# Designing an antibody against a MobA-like NTP transferase domain

The target is a MobA-like NTP transferase domain-containing protein from Anaerocolumna.

Target sequence (residues unprefixed): MKTVGLIVESEPLLFYKNATVIENFIHILKKAEVNLIVVVLGSHKKQIESLFNNKKVITIYNPGTTGSDLMSNVREGLRKILYIQNGEQKDELPYEALFILPGDRSTVTPSVLVKEQLLMKYCDAKILFPTLQGKKKYPPLIRFNILQDICDYNGGDGLEGALAQFEEETVYMEVCD

Starting Fv (heavy chain H:, light chain L:, each numbered sequentially): VH: QVQLVQSGAEVKKPGSSVKVSCKASGGTFSDSLFSWVRQAPGQGLEWMGWIIPAYSLKNYAQKFQGRVIITADESSNTAYMELNSLKSEDTAVYYCAKPLPRPPGSRRPYPGLASDIWGQGTMVTVSS VL: DIVLTQTPLSLPVSLGDQASISCRSSQSSLHSNRNSYFHWYLQKPGQSPKLLIYKVSNRASGVPDRFSGSGSGTDFTLKISRVEAEDLGVYFCSQVSRSLTITFGAGTKLELK

Folding the sequences together gives this model.
Amino acid sequence: MKTVGLIVESEPLLFYKNATVIENFIHILKKAEVNLIVVVLGSHKKQIESLFNNKKVITIYNPGTTGSDLMSNVREGLRKILYIQNGEQKDELPYEALFILPGDRSTVTPSVLVKEQLLMKYCDAKILFPTLQGKKKYPPLIRFNILQDICDYNGGDGLEGALAQFEEETVYMEVCD
Amino acid sequence: QVQLVQSGAEVKKPGSSVKVSCKASGGTFSDSLFSWVRQAPGQGLEWMGWIIPAYSLKNYAQKFQGRVIITADESSNTAYMELNSLKSEDTAVYYCAKPLPRPPGSRRPYPGLASDIWGQGTMVTVSS
Amino acid sequence: DIVLTQTPLSLPVSLGDQASISCRSSQSSLHSNRNSYFHWYLQKPGQSPKLLIYKVSNRASGVPDRFSGSGSGTDFTLKISRVEAEDLGVYFCSQVSRSLTITFGAGTKLELK
């Protein structure tokens, strides 16, 4: 399965913590053999960007007008990823699914990400969400064919509302210790 | 062709354990999903759990949680189901089964964990 | 846990009859794209189960077109347009939960009058 990892800055107050978190997510995504990594940075982009230059990731700036907005950062990331997908060579397989990793709520290991990719081969779910003790855990794995719908979502409940549009097409993978 | 060949029939005493094997040939073992389903004589089908050998990704039926252990050995392309603390009501035919994954770029529907390939079944008899 | 209720439990037929088997789920499997994880199996005496229909209406490889599946929500139906001798046996419905657990119905025995 050919996948993308989308890491998004979620809060301005986590600026120094965000750099360490983002580096760790890049490492985890690479260990899980995610094919493309995109990082969306907000208002502190210049201080953070130099930390990623030699890690073979794509960095996007979205400074925002009123500070970091998670859903605005998600939209900018998705627009870039859809643009990249449209530019892929004809003889390469298209990207099939995408992880969304907000910096403030993603707790992951490479094994969980690989398990999501494996299980997604057996179902046509639009979203696969890990759960621990019945509680949803980021990141979900999301099919490419709904990325435009997520991008177009305008509700005040942001990313949670965008994903909730597909609740009836969401399957859950319980993770264990 | 993909085939699942199970171990032979077993007779067990109550309180003991049984370990049924399911050897896969044809196709990829590590990324495959293997379900275990049992059928008591004259009764319906009862799902016990499944495994994907890669990273030992498992799911168990609540009824069997704590008594069943599903494992896989990638070196022998063999999945296993072990049932502990056997009772007479565990007398059944035990099947392994697998769905086929959707090939990349295929127009075919996803299988939805529908089991297309079945082993021949293993009779386990629990009697004093 | 999902509970599947099959009706009838026994269906006596003459060869050439149309047959209809119903299965009702205790939980909805509706998807906005109608991709329900609901399947039908046939088990002939002394044999392993055989997949007939997957995801409501898709025939498995080698299954004759006299078999058709339909339904949505909690109510699903398997139809056989003209019963043949090789169609006799026990039919099981099956549903996969959103947590990817599997449930079977109790079975419907299709048998000669």

All structures and binding outcomes here are computational predictions, and none has been measured.

## The Tyr122 pocket and the Tyr172 strand

What does H:Ile52Phe/H:Pro101Leu do to the starting design?

Result: Predicted affinity decreases sharply. Originally, H:Ile52 grazes Leu118, Leu119 and Tyr122, while H:Pro101 in CDR-H3 rests against Tyr122. The variant yields no reliable model of the complex, so contacts cannot explain the drop.

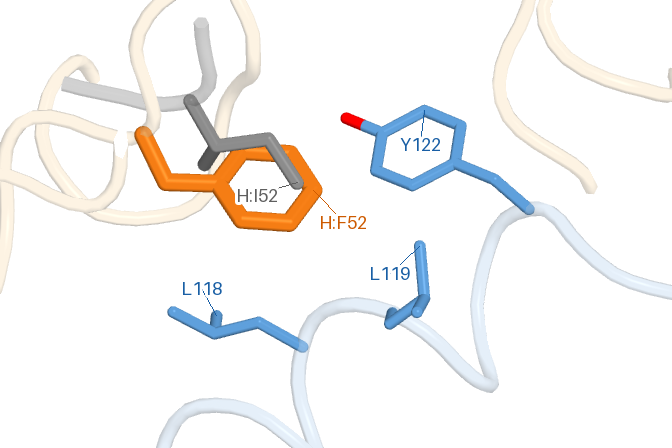
H:Ile52Phe, with the old side chain gray, the new one orange, and target residues Leu118, Leu119 and Tyr122 blue. These views use one predicted model apiece and draw its polar contacts as dashes; the text follows the consensus of the predictions, so the two can differ.

How does L:Leu30Tyr in CDR-L1 fare?

Result: The prediction is essentially unchanged, and the starting design stays. Leucine only brushes Glu168, and tyrosine finds no lasting partner, suggesting a peripheral position.

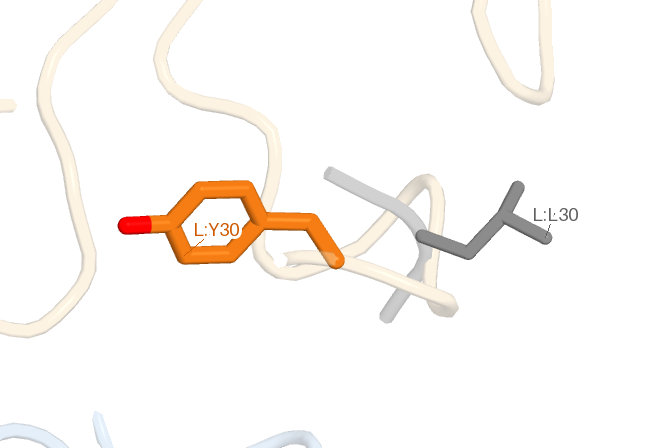
L:Leu30Tyr, with the old binder overlaid on the new pose and no target residue nearby.

What follows from L:Arg98Gly in CDR-L3?

Result: The calculation disfavors it. Arginine lies against Glu168 and Tyr172 and hydrogen-bonds to the Glu167 backbone. Glycine keeps only the main-chain hydrogen bond with Tyr172, so the long side chain probably matters.

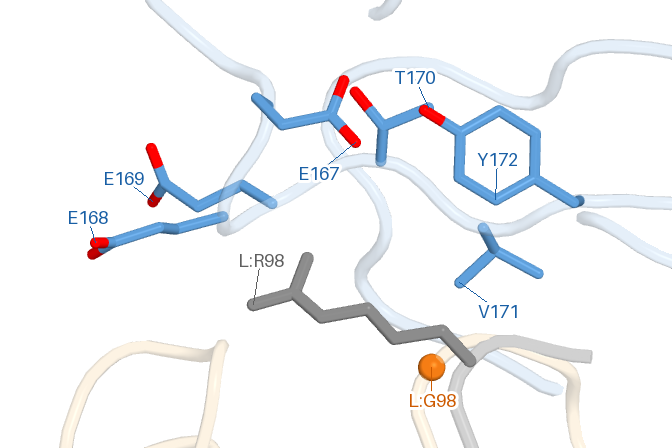
L:Arg98Gly beside target residues Glu167 through Tyr172.

How does L:Asn33Ile/L:Ser99Tyr compare?

Result: Predicted affinity increases, making this the best design so far. L:Ile33 meets Val171, whereas asparagine had no stable contact, and L:Tyr99 settles against Tyr172, which serine hardly reached. The added nonpolar contact plausibly outweighs L:Arg98 losing touch with Glu168, though this variant cannot divide the credit.

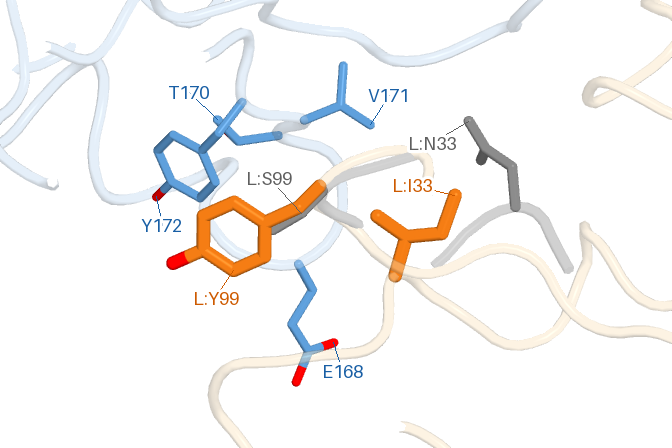
L:Asn33Ile/L:Ser99Tyr near Val171 and Tyr172, with the old binder overlaid on the new pose.

## The heavy-chain loops along Ser111 to Asp124

What is the effect of H:Asp31Arg/H:Leu113Gly?

Result: Predicted affinity decreases, and neither mutation is kept. In CDR-H1, arginine replaces a salt bridge to Lys121 with a like-charge encounter. In CDR-H3, glycine gives up most of leucine's contact with Tyr122, and neighboring H:Pro111 and H:Gly112 lose their hold on that residue. Repulsion, a loosened loop or both could be responsible.

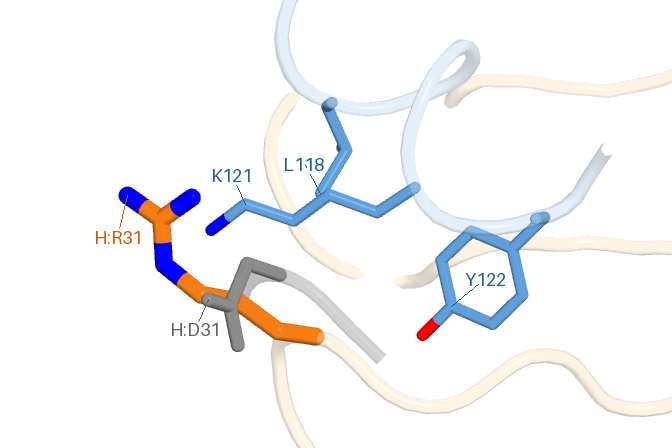
H:Asp31Arg with Leu118, Lys121 and Tyr122.

Where does H:Tyr55Glu/H:Tyr110Thr leave the design?

Result: The pair is favored by the calculation and carried forward. H:Glu55 retains tyrosine's contacts with Ser111, Val114 and Lys115 and adds a hydrogen bond to Ser111. H:Thr110 gives up Lys121 and Arg143 but forms hydrogen bonds with Asp124. Elsewhere, H:Ala54 replaces H:Asp31 against Leu118, and H:Pro111 and H:Gly112 lose contacts with Tyr122. The new hydrogen bonds may explain the gain, but neither mutation is tested alone.

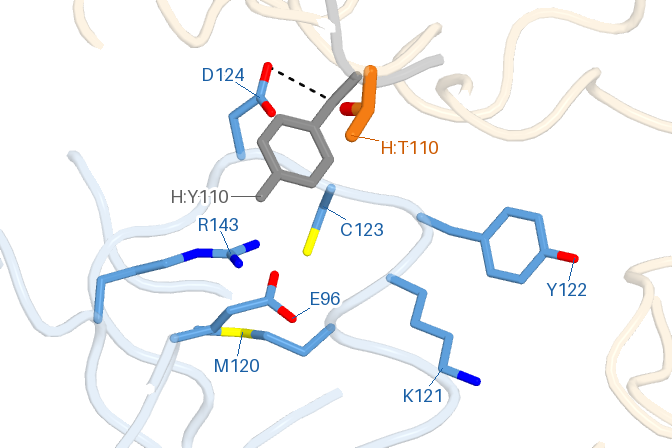
H:Tyr110Thr among Lys121, Tyr122, Cys123, Asp124 and Arg143.

What happens with H:Ala54Leu in CDR-H2?

Result: Predicted affinity holds about level, so alanine stays. Both side chains touch Leu118, and the larger one finds no further partner. Light-chain contacts with Val171 and Glu168 appear, without evident benefit.

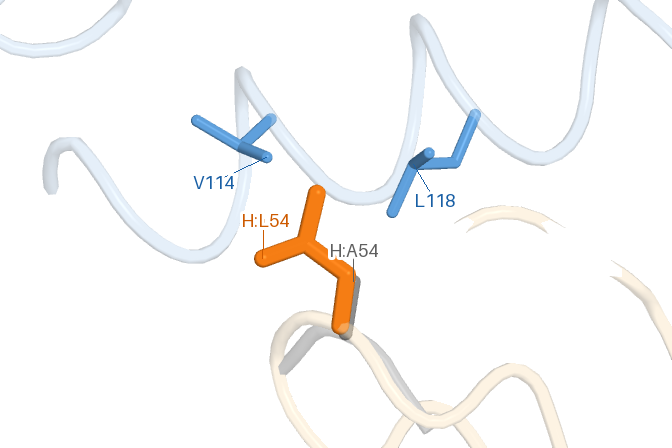
H:Ala54Leu beside Val114 and Leu118.

## CDR-L3 and the surface around Leu119

How does the calculation respond to L:Leu100Phe?

Result: Predicted affinity increases, and the mutation joins the best design so far. Phenylalanine keeps leucine's contacts with Leu119 and Val171 and also reaches Cys123. Its ring probably fills this hydrophobic patch between helix and strand more completely. The gain comes even though H:Thr110 loses its Cys123 contact and its hydrogen bonds to Asp124.

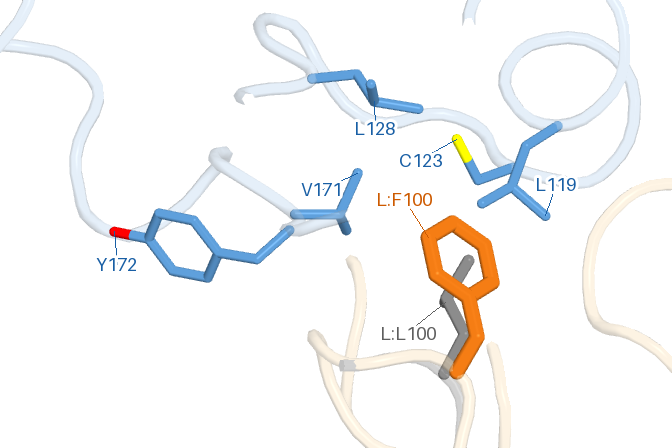
L:Leu100Phe with Leu119, Cys123, Leu128, Val171 and Tyr172.

What about L:Tyr99Trp next door?

Result: There is little predicted difference, and tyrosine remains. Either ring lies against Tyr172, and the larger indole gains no new partner.

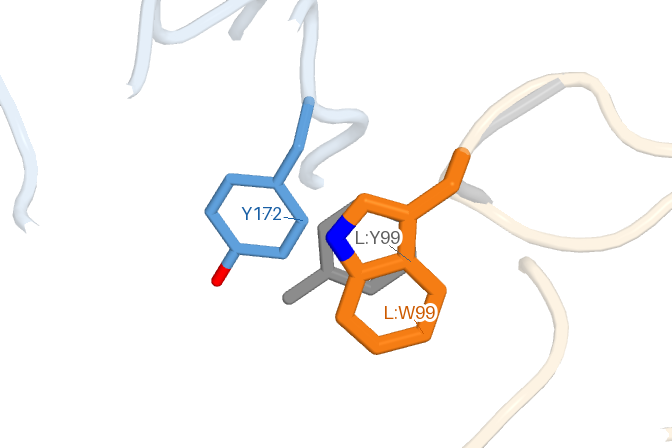
L:Tyr99Trp beside Tyr172.

## The helical face under CDR-H3 and CDR-H2

How does H:Leu113Ile fare?

Result: The calculation has no clear preference, so leucine is retained. Isoleucine, branched nearer the backbone, only skims Tyr122, where leucine sits snugly. That close fit appears dispensable, at least while a similar hydrophobic side chain remains.

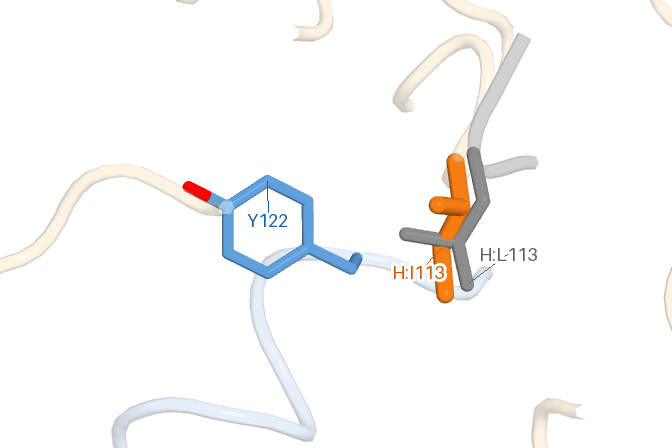
H:Leu113Ile beside Tyr122.

What does H:Glu55Ile do?

Result: It is disfavored by the calculation, and glutamate stays. Isoleucine touches Lys115 and Leu118 but loses Val114 and the Ser111 hydrogen bond. H:Leu57 gains Leu119, while Tyr122 loses a hydrogen bond from the H:Leu33 backbone and its contact with H:Ile52. A polar group able to reach Ser111 seems to suit this site better than pure hydrocarbon.

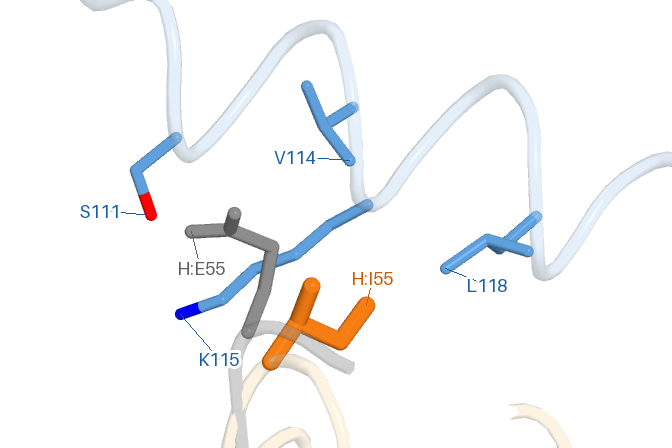
H:Glu55Ile with Ser111, Val114, Lys115 and Leu118.

## The light chain along Glu168 to Tyr172

What comes of L:Ile33His/L:Tyr99Phe?

Result: Predicted affinity is about the same, and neither mutation is adopted. Histidine loses isoleucine's contact with Val171, while phenylalanine still meets Tyr172. Unless the effects cancel, neither that Val171 contact nor the hydroxyl of L:Tyr99 contributes much.

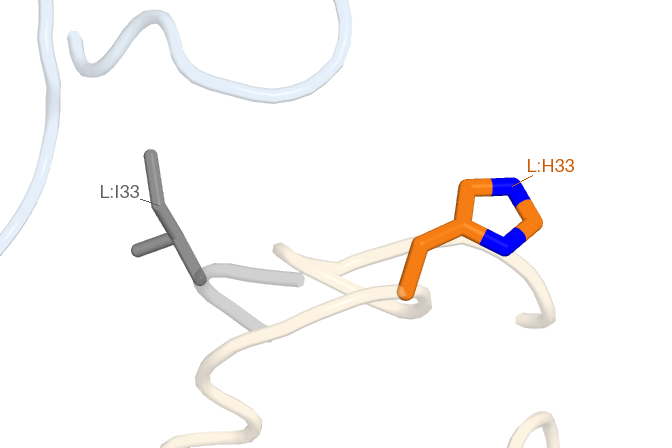
L:Ile33His, with the old binder overlaid on the new pose and no target residue in range.

How does L:Tyr99Gly compare?

Result: Predicted affinity decreases, so tyrosine is kept. Glycine scarcely reaches Tyr172 and may also loosen the loop. Since tyrosine, tryptophan and phenylalanine all behave similarly, an aromatic surface against Tyr172 is the likely useful feature.

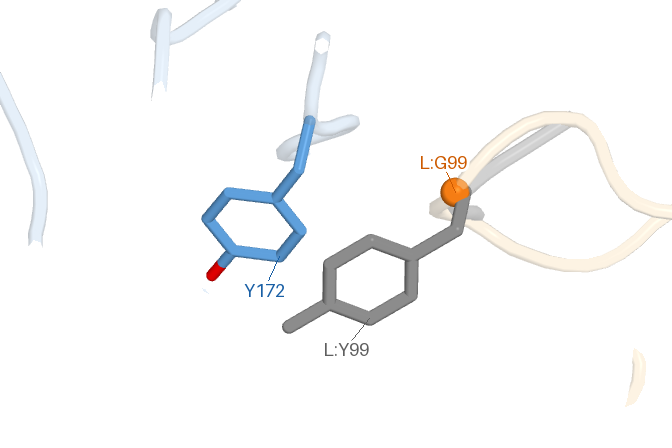
L:Tyr99Gly beside Tyr172.

What is the effect of L:His31Ala in CDR-L1?

Result: The mutation is neutral in the calculation, and histidine stays. Its glancing contacts with Glu168 and Glu169 vanish with alanine, suggesting they add little.

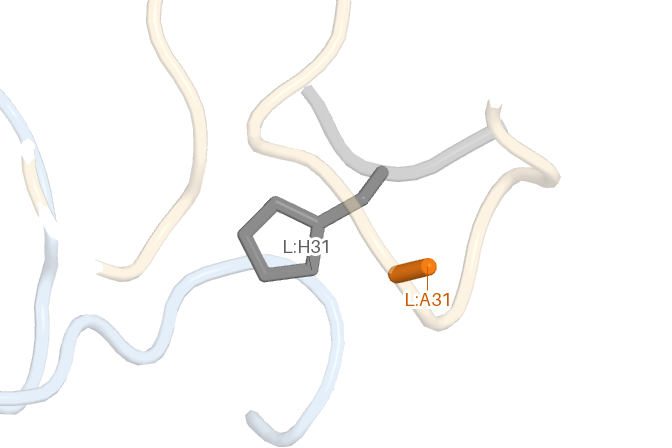
L:His31Ala, with the old binder overlaid on the new pose and no target residue close enough to show.

## CDR-H2 beside Tyr122

What does H:Ile52Phe do on its own?

Result: The calculation disfavors it, and isoleucine remains. In the best design so far, H:Ile52 fits against Leu118 and Tyr122. Phenylalanine adds Leu119, and H:Thr110 regains Cys123 and Asp124, but H:Leu33 loses both its packing and its backbone hydrogen bond with Tyr122. The bulky ring may disturb how Tyr122 is seated, outweighing the added contacts.

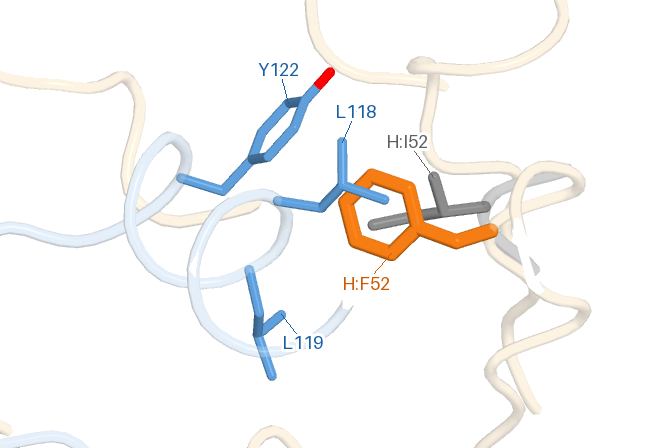
H:Ile52Phe with Leu118, Leu119 and Tyr122.

## The whole interface

The overall best design carries H:Tyr55Glu/H:Tyr110Thr/L:Asn33Ile/L:Ser99Tyr/L:Leu100Phe. Its predicted affinity is far higher than the starting design's, and its interface is modelled with confidence.

Final sequence: VH: QVQLVQSGAEVKKPGSSVKVSCKASGGTFSDSLFSWVRQAPGQGLEWMGWIIPAESLKNYAQKFQGRVIITADESSNTAYMELNSLKSEDTAVYYCAKPLPRPPGSRRPTPGLASDIWGQGTMVTVSS VL: DIVLTQTPLSLPVSLGDQASISCRSSQSSLHSIRNSYFHWYLQKPGQSPKLLIYKVSNRASGVPDRFSGSGSGTDFTLKISRVEAEDLGVYFCSQVSRYFTITFGAGTKLELK

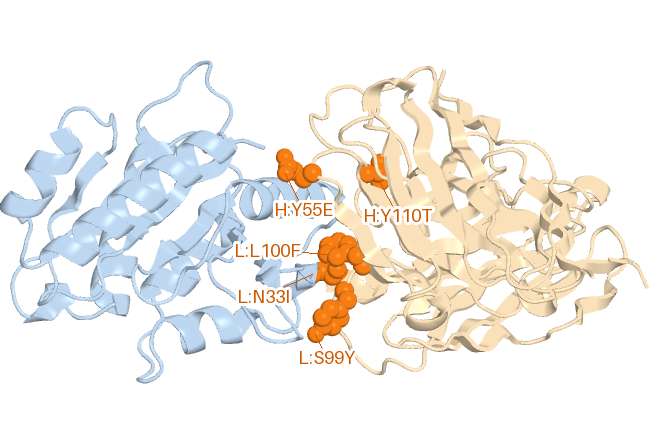
The final complex, with the target pale blue, the binder pale orange and the mutated side chains as orange spheres.

The predictions favor a binder that surrounds Tyr122 with aliphatic side chains and prolines, including H:Leu33, H:Ile52, H:Pro99 and H:Leu113, and secures it with backbone hydrogen bonds. They also favor phenylalanine at L:100 against Leu119, Cys123 and Val171, and an aromatic ring at L:99 against Tyr172. Polar residues flank this core: glutamate at H:55 bonds to Ser111, arginine at L:98 engages Glu167, and the untested L:Tyr37 and L:Lys55 hold Asp124.

The calculation disfavors phenylalanine at H:52, isoleucine at H:55, glycine at L:98 or L:99, and arginine at H:31 combined with glycine at H:113. Extra bulk at H:54 and the mutations at peripheral L:30 and L:31 bring no predicted benefit.